# Redesigning a nanobody against a bacterial transcriptional regulator

The target was a transcriptional regulator from Pseudomonadota, possibly a single domain of it: MKLEEAAKQLEALGNPTRLAIYRILIRHGKDGCPVGEIRKKLDIPASTLSHHIGKLVNAGLITQERDSRSLFCKADLTNMDTLMTFLARNCCAEESCFQIAS

The starting nanobody, numbered sequentially along its chain, was: QVQLAESGGGLVQAGGSLRLSCAASGRTDSISFWGWFRQAPGKERDFVAGILNFLGITYYADSVKGRFTITRDNYKNTLYLQMDSLKPEDTAVYYCKGEIVTEDSPEPEDVWGQGTLVTVSS

Structure prediction before any mutation:
């Protein structure tokens, strides 16, 4: 994962509404959640929800698909695992790299 | 640099059980996907089971669902595959795979173990 890609995903999550959307979708795991249910849970206008979903899709954090009855959103679980691994890897590898010159 | 070492393969009668282990060493905090694949003689390497290492979400091939269980021990850096209700069709070399997140590539890099043979006799 490149630094620019990780930064774009974090920027997309750096909004309270988009973070709330994402947390709803992550709880549904592999099944996803209908857009109407997301709207109801957040109590926001449909146009506002559509705008924020678009930003999350563009960043690669969620996917949208239509079944015959409704539009579904799903968290991209593989992408989220990669992002979290990217952030956490090599923790403390340069610990004590500062030394006081004598 | 991640190294994977499988163990636990062997000969077992149909209906029996085996537990495979995959010990990881090196920079194990870079593993995003961790899983098991198998290759029967003359066939391609097929997905068996895997786990998203940070989130803990598991995936299974349809052919093993309900019979095999993947688990991990983060303290020991070890992935397990519990194989129950074994069938002759499960006979294969089982490989451990890790997908390693790096900063050098947009996609994770693959690391494979040496393989462990499982033979299921009728």
């Amino acid at each position: 994962m490149k630094l620019e890609e990780a930064a774009k995903q974090l920027e997309a999550l750096g909004n309270p509404t988009r973070l709330a959307i994402y947390r709803i979708l992550i709880r549904h795991g592999k099944d996803g959640c209908p857009v109407g249910e997301i709207r109801k849970k957040l109590d926001i206008p449909a146009s506002t929800l559509s705008h924020h979903i678009g930003k999350l899709v563009n960043a690669g954090l969620i996917t949208q698909e239509r079944d015959s009855r409704s539009l579904f959103c799903k968290a991209d679980l593989t992408n989220m695992d990669t992002l979290m691994t990217f952030l956490a890897r090599n923790c403390c590898a340069e610990e004590s790299c500062f030394q006081i010159a004598s | 640099q991640v190294q994977l070492a499988e163990s636990g393969g062997g000969l077992v009668q149909a209906g029996g059980s085996l537990r495979l282990s995959c010990a990881a060493s090196g920079r194990t905090d870079s593993i995003s996907f961790w899983g098991w694949f198998r290759q029967a003689p003359g066939k391609e390497r097929d997905f068996v089971a895997g786990i998203l290492n940070f989130l803990g979400i598991t995936y299974y091939a349809d052919s093993v669902k309900g019979r095999f269980t993947i688990t991990r021990d983060n303290y020991k850096n070890t992935l397990y595959l519990q194989m129950d209700s074994l069938k002759p069709e499960d006979t294969a070399v089982y490989y451990c795979k890790g997908e390693i997140v790096t900063e050098d590539s947009p996609e994770p890099e693959d690391v494979w173990g040496q393989g462990t043979l499982v033979t299921v006799s009728s």

Every statement about binding rests on a prediction, with structures and outcomes alike computed rather than measured.

Trial 1. The nanobody's replacements were D to S at position 29 and S to G at 30 in CDR1, and I to L at 57 in CDR2. Predicted binding was weaker, so the starting design remained the running best. Glycine has no hydroxyl, and S30's hydrogen bond to target R89 disappeared, as did D29's packing there. The binder's R27 and E103 also lost contacts with target N90 and F86, respectively.

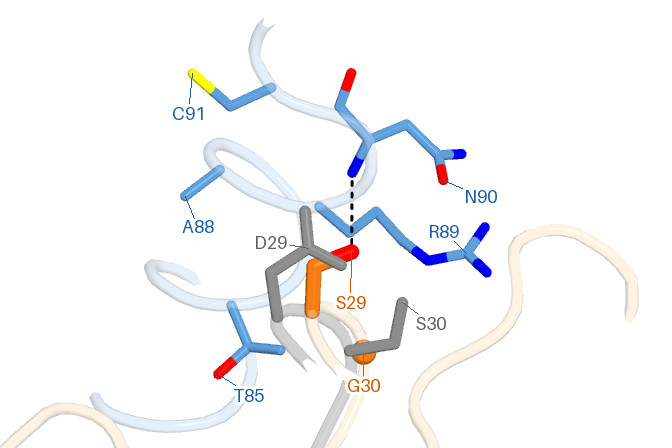
D to S at 29 and S to G at 30 near target R89 and N90, with old side chains gray, new ones orange and target residues blue. Here and below, any dashes link polar atoms that lie close in one sampled model; the text follows the consensus of the predictions, so the two can differ.

Trial 2. The replacements were L to G at position 52 and I to T at 57 in CDR2, and E to D at 103 in CDR3. Predicted affinity rose, making this the running best. E103 had rested against target F86, whereas the shorter D103 formed a salt bridge with target R89, a plausible source of the gain. T57 reached target K30 as well as L77, while G52 gave up most of leucine's helix contacts.

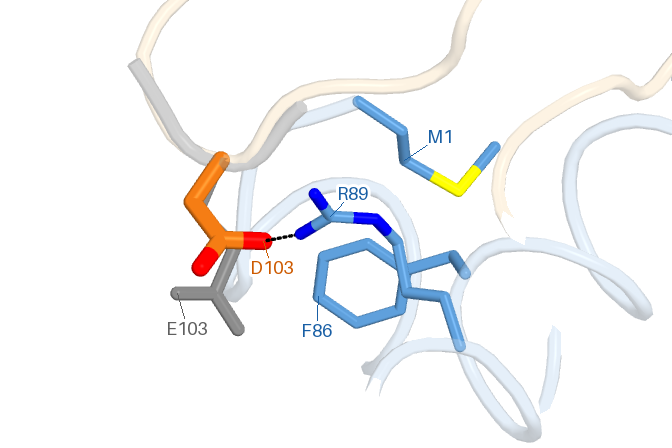
E to D at 103, with target M1, F86 and R89.

Trial 3. This trial combined L to N at position 55, T to Q at 58 and D to L at 103. Predicted binding was far weaker, and the variant was dropped. No reliable pose emerged, so explanations are inferences: polar asparagine probably suited target L77 and M80 less than leucine had, and uncharged L103 could not keep the salt bridge.

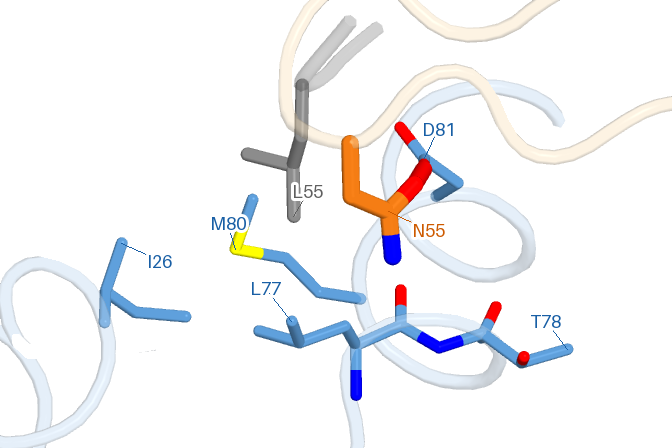
L to N at 55, with target L77, M80 and D81.

Trial 4. N to M at position 53 in CDR2 came with E to G at 107 in CDR3. Predicted affinity was higher, and both were carried forward. The contacts did not explain why: M53 only grazed target D81, as asparagine had, G107 merely brushed target M1, and the binder's T57 loosened from target L77.

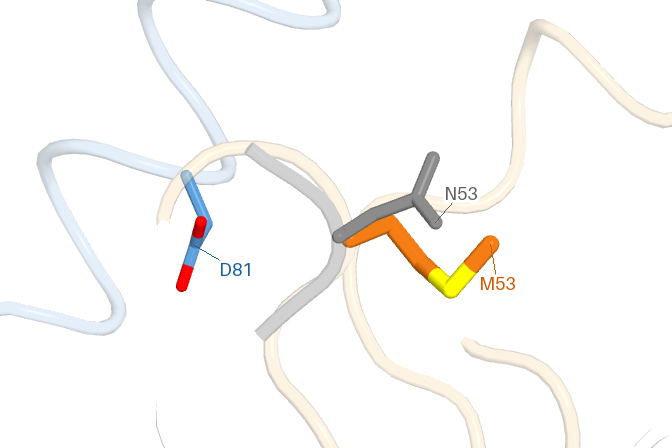
N to M at 53, with target D81.

Trial 5. The replacements were W to M at position 34, T to I at 58 and D to E at 104. Predicted binding was about the same, and the running best stood. Binder position 34 had no steady contact, and 104 only skimmed target K2. Position 58 hydrogen-bonded to target K30 through its backbone, which isoleucine supplied just as threonine had.

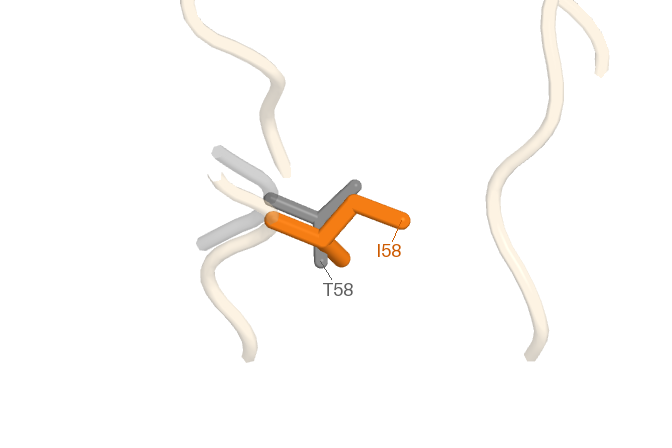
T to I at 58, with no target residue close enough to draw.

Trial 6. In CDR3, V to Y at position 101 accompanied D to Q at 103. Predicted affinity fell sharply, and neither was kept. The complex could not be modelled with confidence. V101 had nestled against target T82, T85, F86 and R89, where tyrosine may have been too bulky, and glutamine removed the charge that paired with R89.

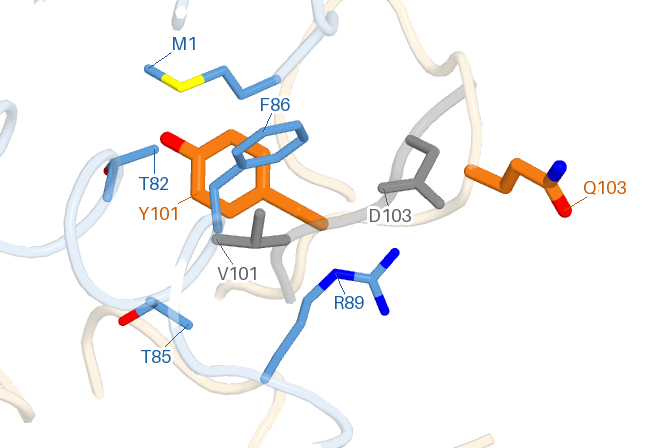
V to Y at 101 and D to Q at 103, laid onto the earlier design's pose near target T82, F86 and R89.

Trial 7. T to I at position 58 was paired with S to A at 105. Predicted affinity was essentially unchanged, as was the running best. Both binder residues kept their backbone hydrogen bonds, to target K30 and M1 respectively, suggesting that neither hydroxyl was needed. The binder's S32 gained contact with target D81 without evident benefit.

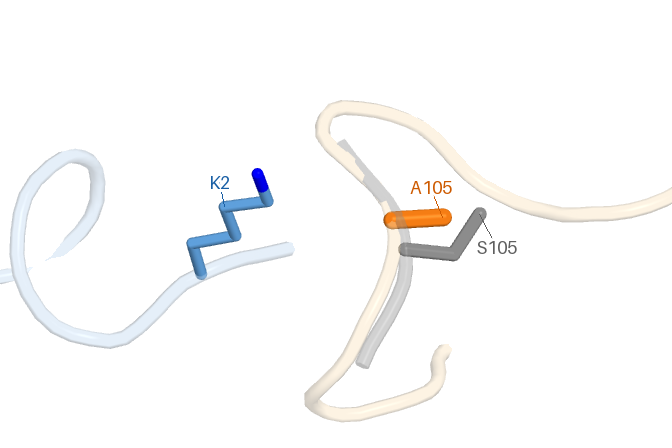
S to A at 105, with target K2.

Trial 8. The replacements were F to V at position 54, V to D at 101 and D to W at 103. Much weaker binding was predicted, and the variant was set aside. Without a trustworthy pose, the causes remained uncertain. Valine offered less surface than F54 had laid against target M84, aspartate brought charge toward target F86, and tryptophan could form no salt bridge.

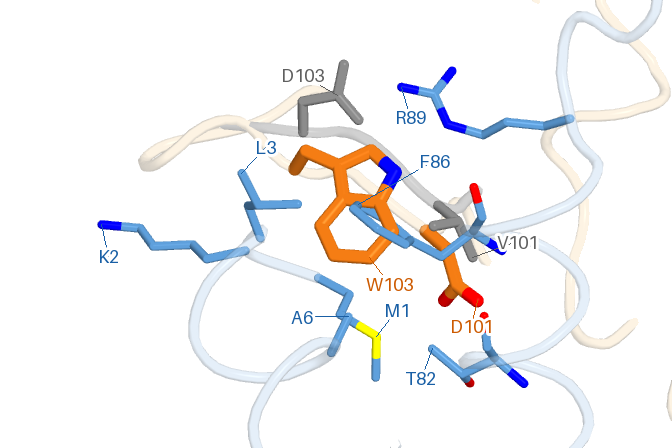
V to D at 101 and D to W at 103, laid onto the earlier design's pose near target M1, F86 and R89.

Trial 9. This trial joined T to V at position 57, T to I at 58, I to V at 100 and S to A at 105. Predicted binding was stronger, giving a new running best. The replacements at 58 and 105 had been neutral in trial 7, which pointed to the other two. V100 made no steady contact, but nonpolar V57 settled against target L77, which threonine had only grazed, making it the likelier contributor.

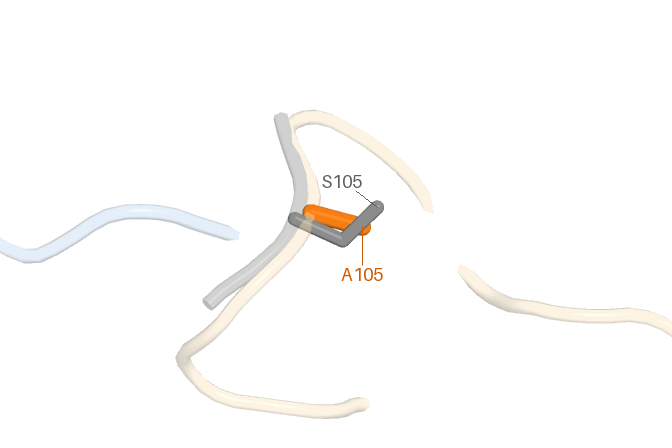
S to A at 105, with no target residue close enough to draw.

Trial 10. D to E at position 29 came with Y to D at 59. Predicted affinity was far lower, and both were discarded. E29 lay against target R89 but lacked aspartate's hydrogen bond to the target's N90 backbone. D59 traded tyrosine's packing against target K30 for a salt bridge, and the binder's F33 left target T78. A new charge pair was apparently too little compensation.

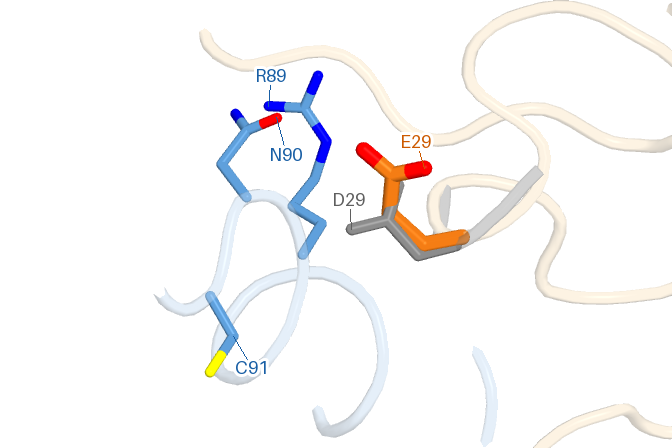
D to E at 29, with target R89, N90 and C91.

Trial 11. Within CDR2, the replacements were G to A at position 52, F to Y at 54 and L to T at 55. Predicted binding weakened greatly, so the running best stayed. No dependable pose was obtained. Threonine probably covered target L77 and M80 poorly, echoing trial 3, although tyrosine's hydroxyl near target M84 or alanine's added methyl could also have mattered.

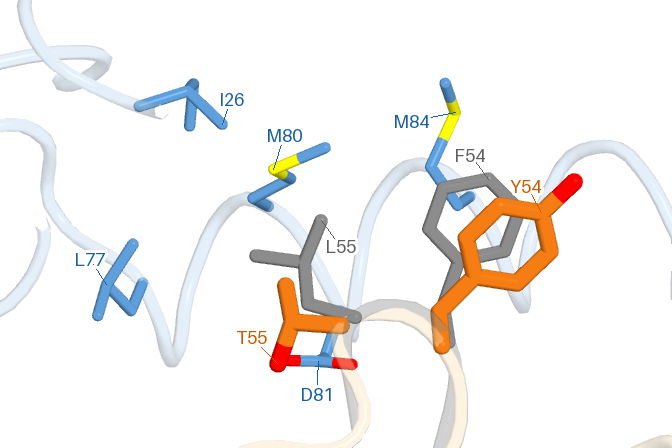
L to T at 55 and F to Y at 54, with target L77, M80, D81 and M84.

Trial 12. The replacements were I to Y at position 31, S to N at 32, G to F at 52 and A to E at 105. The variant had much lower predicted affinity and was not kept. N32 gained a hydrogen bond to target T82, and F52 pressed against target T78 and D81. However, the binder's F33 and F54 lost their packing against T78 and D81, and E105 lost the backbone bond to target M1. Larger side chains may have displaced existing contacts.

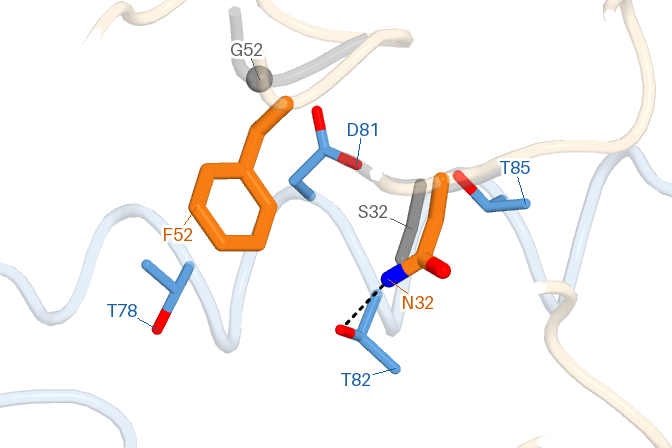
S to N at 32 and G to F at 52, with target T78, D81, T82 and T85.

Trial 13. V to Q at position 101 was combined with A to M at 105. Predicted binding was far weaker, leaving the running best in place. Q101 hydrogen-bonded to the target's M1 backbone but lost valine's contact with F86 and backbone bond to R89. M105 came away from the target, and the binder's S30 also let go of R89. Longer side chains seemed to fit this part of CDR3 poorly.

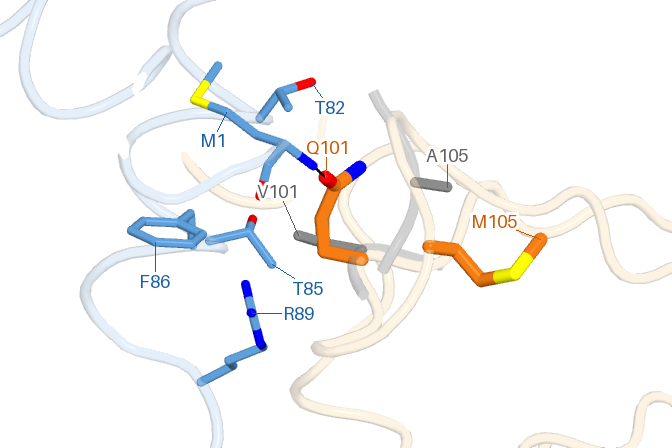
V to Q at 101 and A to M at 105, with target M1, F86 and R89.

Trial 14. The replacements were D to Q at position 29, S to K at 32, M to H at 53 and G to R at 56. Predicted affinity dropped steeply, and none was retained. The model gave no credible pose. Lysine may have crowded the spot where S32 met target D81 and T85, and glutamine may have missed D29's bond to target N90.

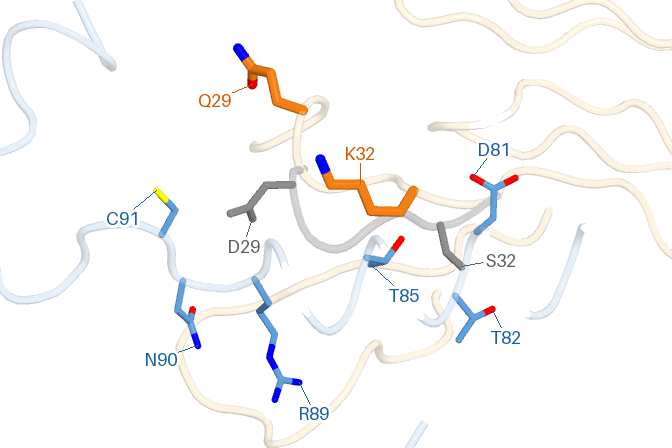
S to K at 32 and D to Q at 29, with target D81, T85, R89 and N90.

Trial 15. This trial brought together S to Y at position 30, I to S at 31 and G to H at 56. Predicted binding was much weaker, and the running best held. Y30 lay against target R89 and N90 and hydrogen-bonded to N90, but serine's bond to R89 vanished, as did the binder's V101 packing there. Positions 31 and 56 made little contact before or after, so disruption around R89 was a plausible cause.

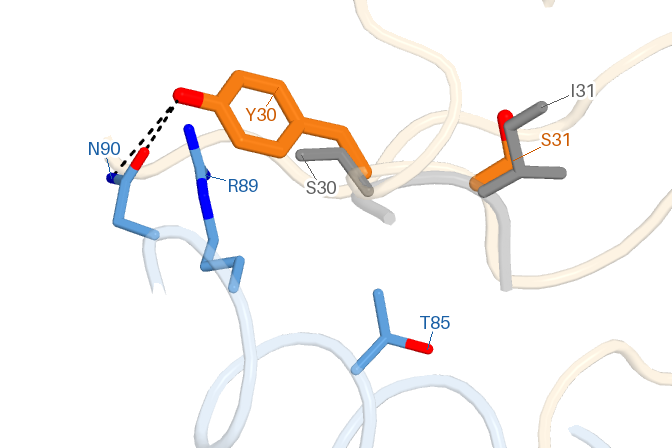
S to Y at 30 and I to S at 31, with target T85, R89 and N90.

Trial 16. The replacements were S to G at position 30, M to R at 53, G to E at 107 and P to K at 108. Predicted affinity was lower, and the variant was dropped. R53 reached target T85 and K108 hydrogen-bonded to target T82. As in trial 1, though, G30 lost the bond to target R89, and the binder's S32, F33 and F54 each lost a helix contact.

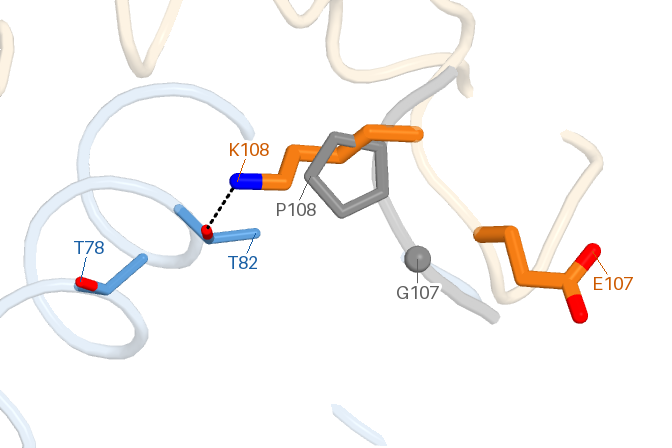
P to K at 108 and G to E at 107, with target T78 and T82.

The best design overall came from trial 9, with far stronger predicted binding than the start and a confidently modelled interface. It carried G52, M53, V57, I58, V100, D103, A105 and G107: QVQLAESGGGLVQAGGSLRLSCAASGRTDSISFWGWFRQAPGKERDFVAGIGMFLGVIYYADSVKGRFTITRDNYKNTLYLQMDSLKPEDTAVYYCKGEVVTDDAPGPEDVWGQGTLVTVSS

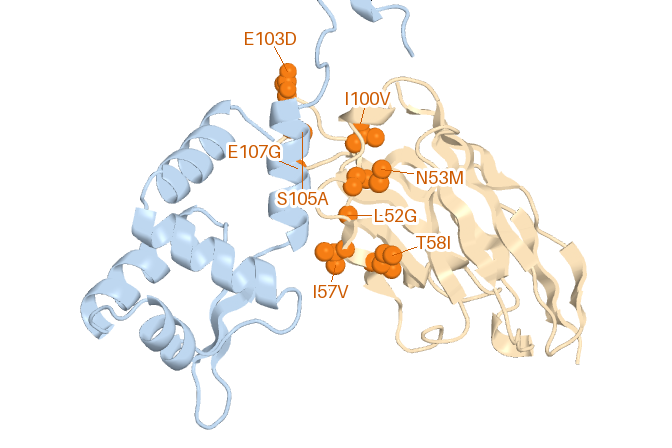
The final complex, with the target pale blue, the binder pale orange and side chains that differ from the start as orange spheres.

Because replacements always came in groups, the preferences at each position are inferences. Along the target's helix from L77 to F86, the predictions favored nonpolar binder side chains: aromatic F54 against M84, L55 against L77 and M80, V57 against L77, and compact V101 against T82, T85 and F86. At the target's R89 and N90 loop, they favored short polar ones: D103 for a salt bridge, and S30 and D29 for hydrogen bonds. Binder positions 58 and 105 held target K30 and M1 through the backbone and tolerated isoleucine and alanine, while Y59 added packing against K30.

The predictions argued against polar residues at binder positions 55 and 101, loss of the charge at 103 or the serine at 30, and larger side chains at 32 and 105. New hydrogen bonds or salt bridges were not favored when established contacts were lost along with them.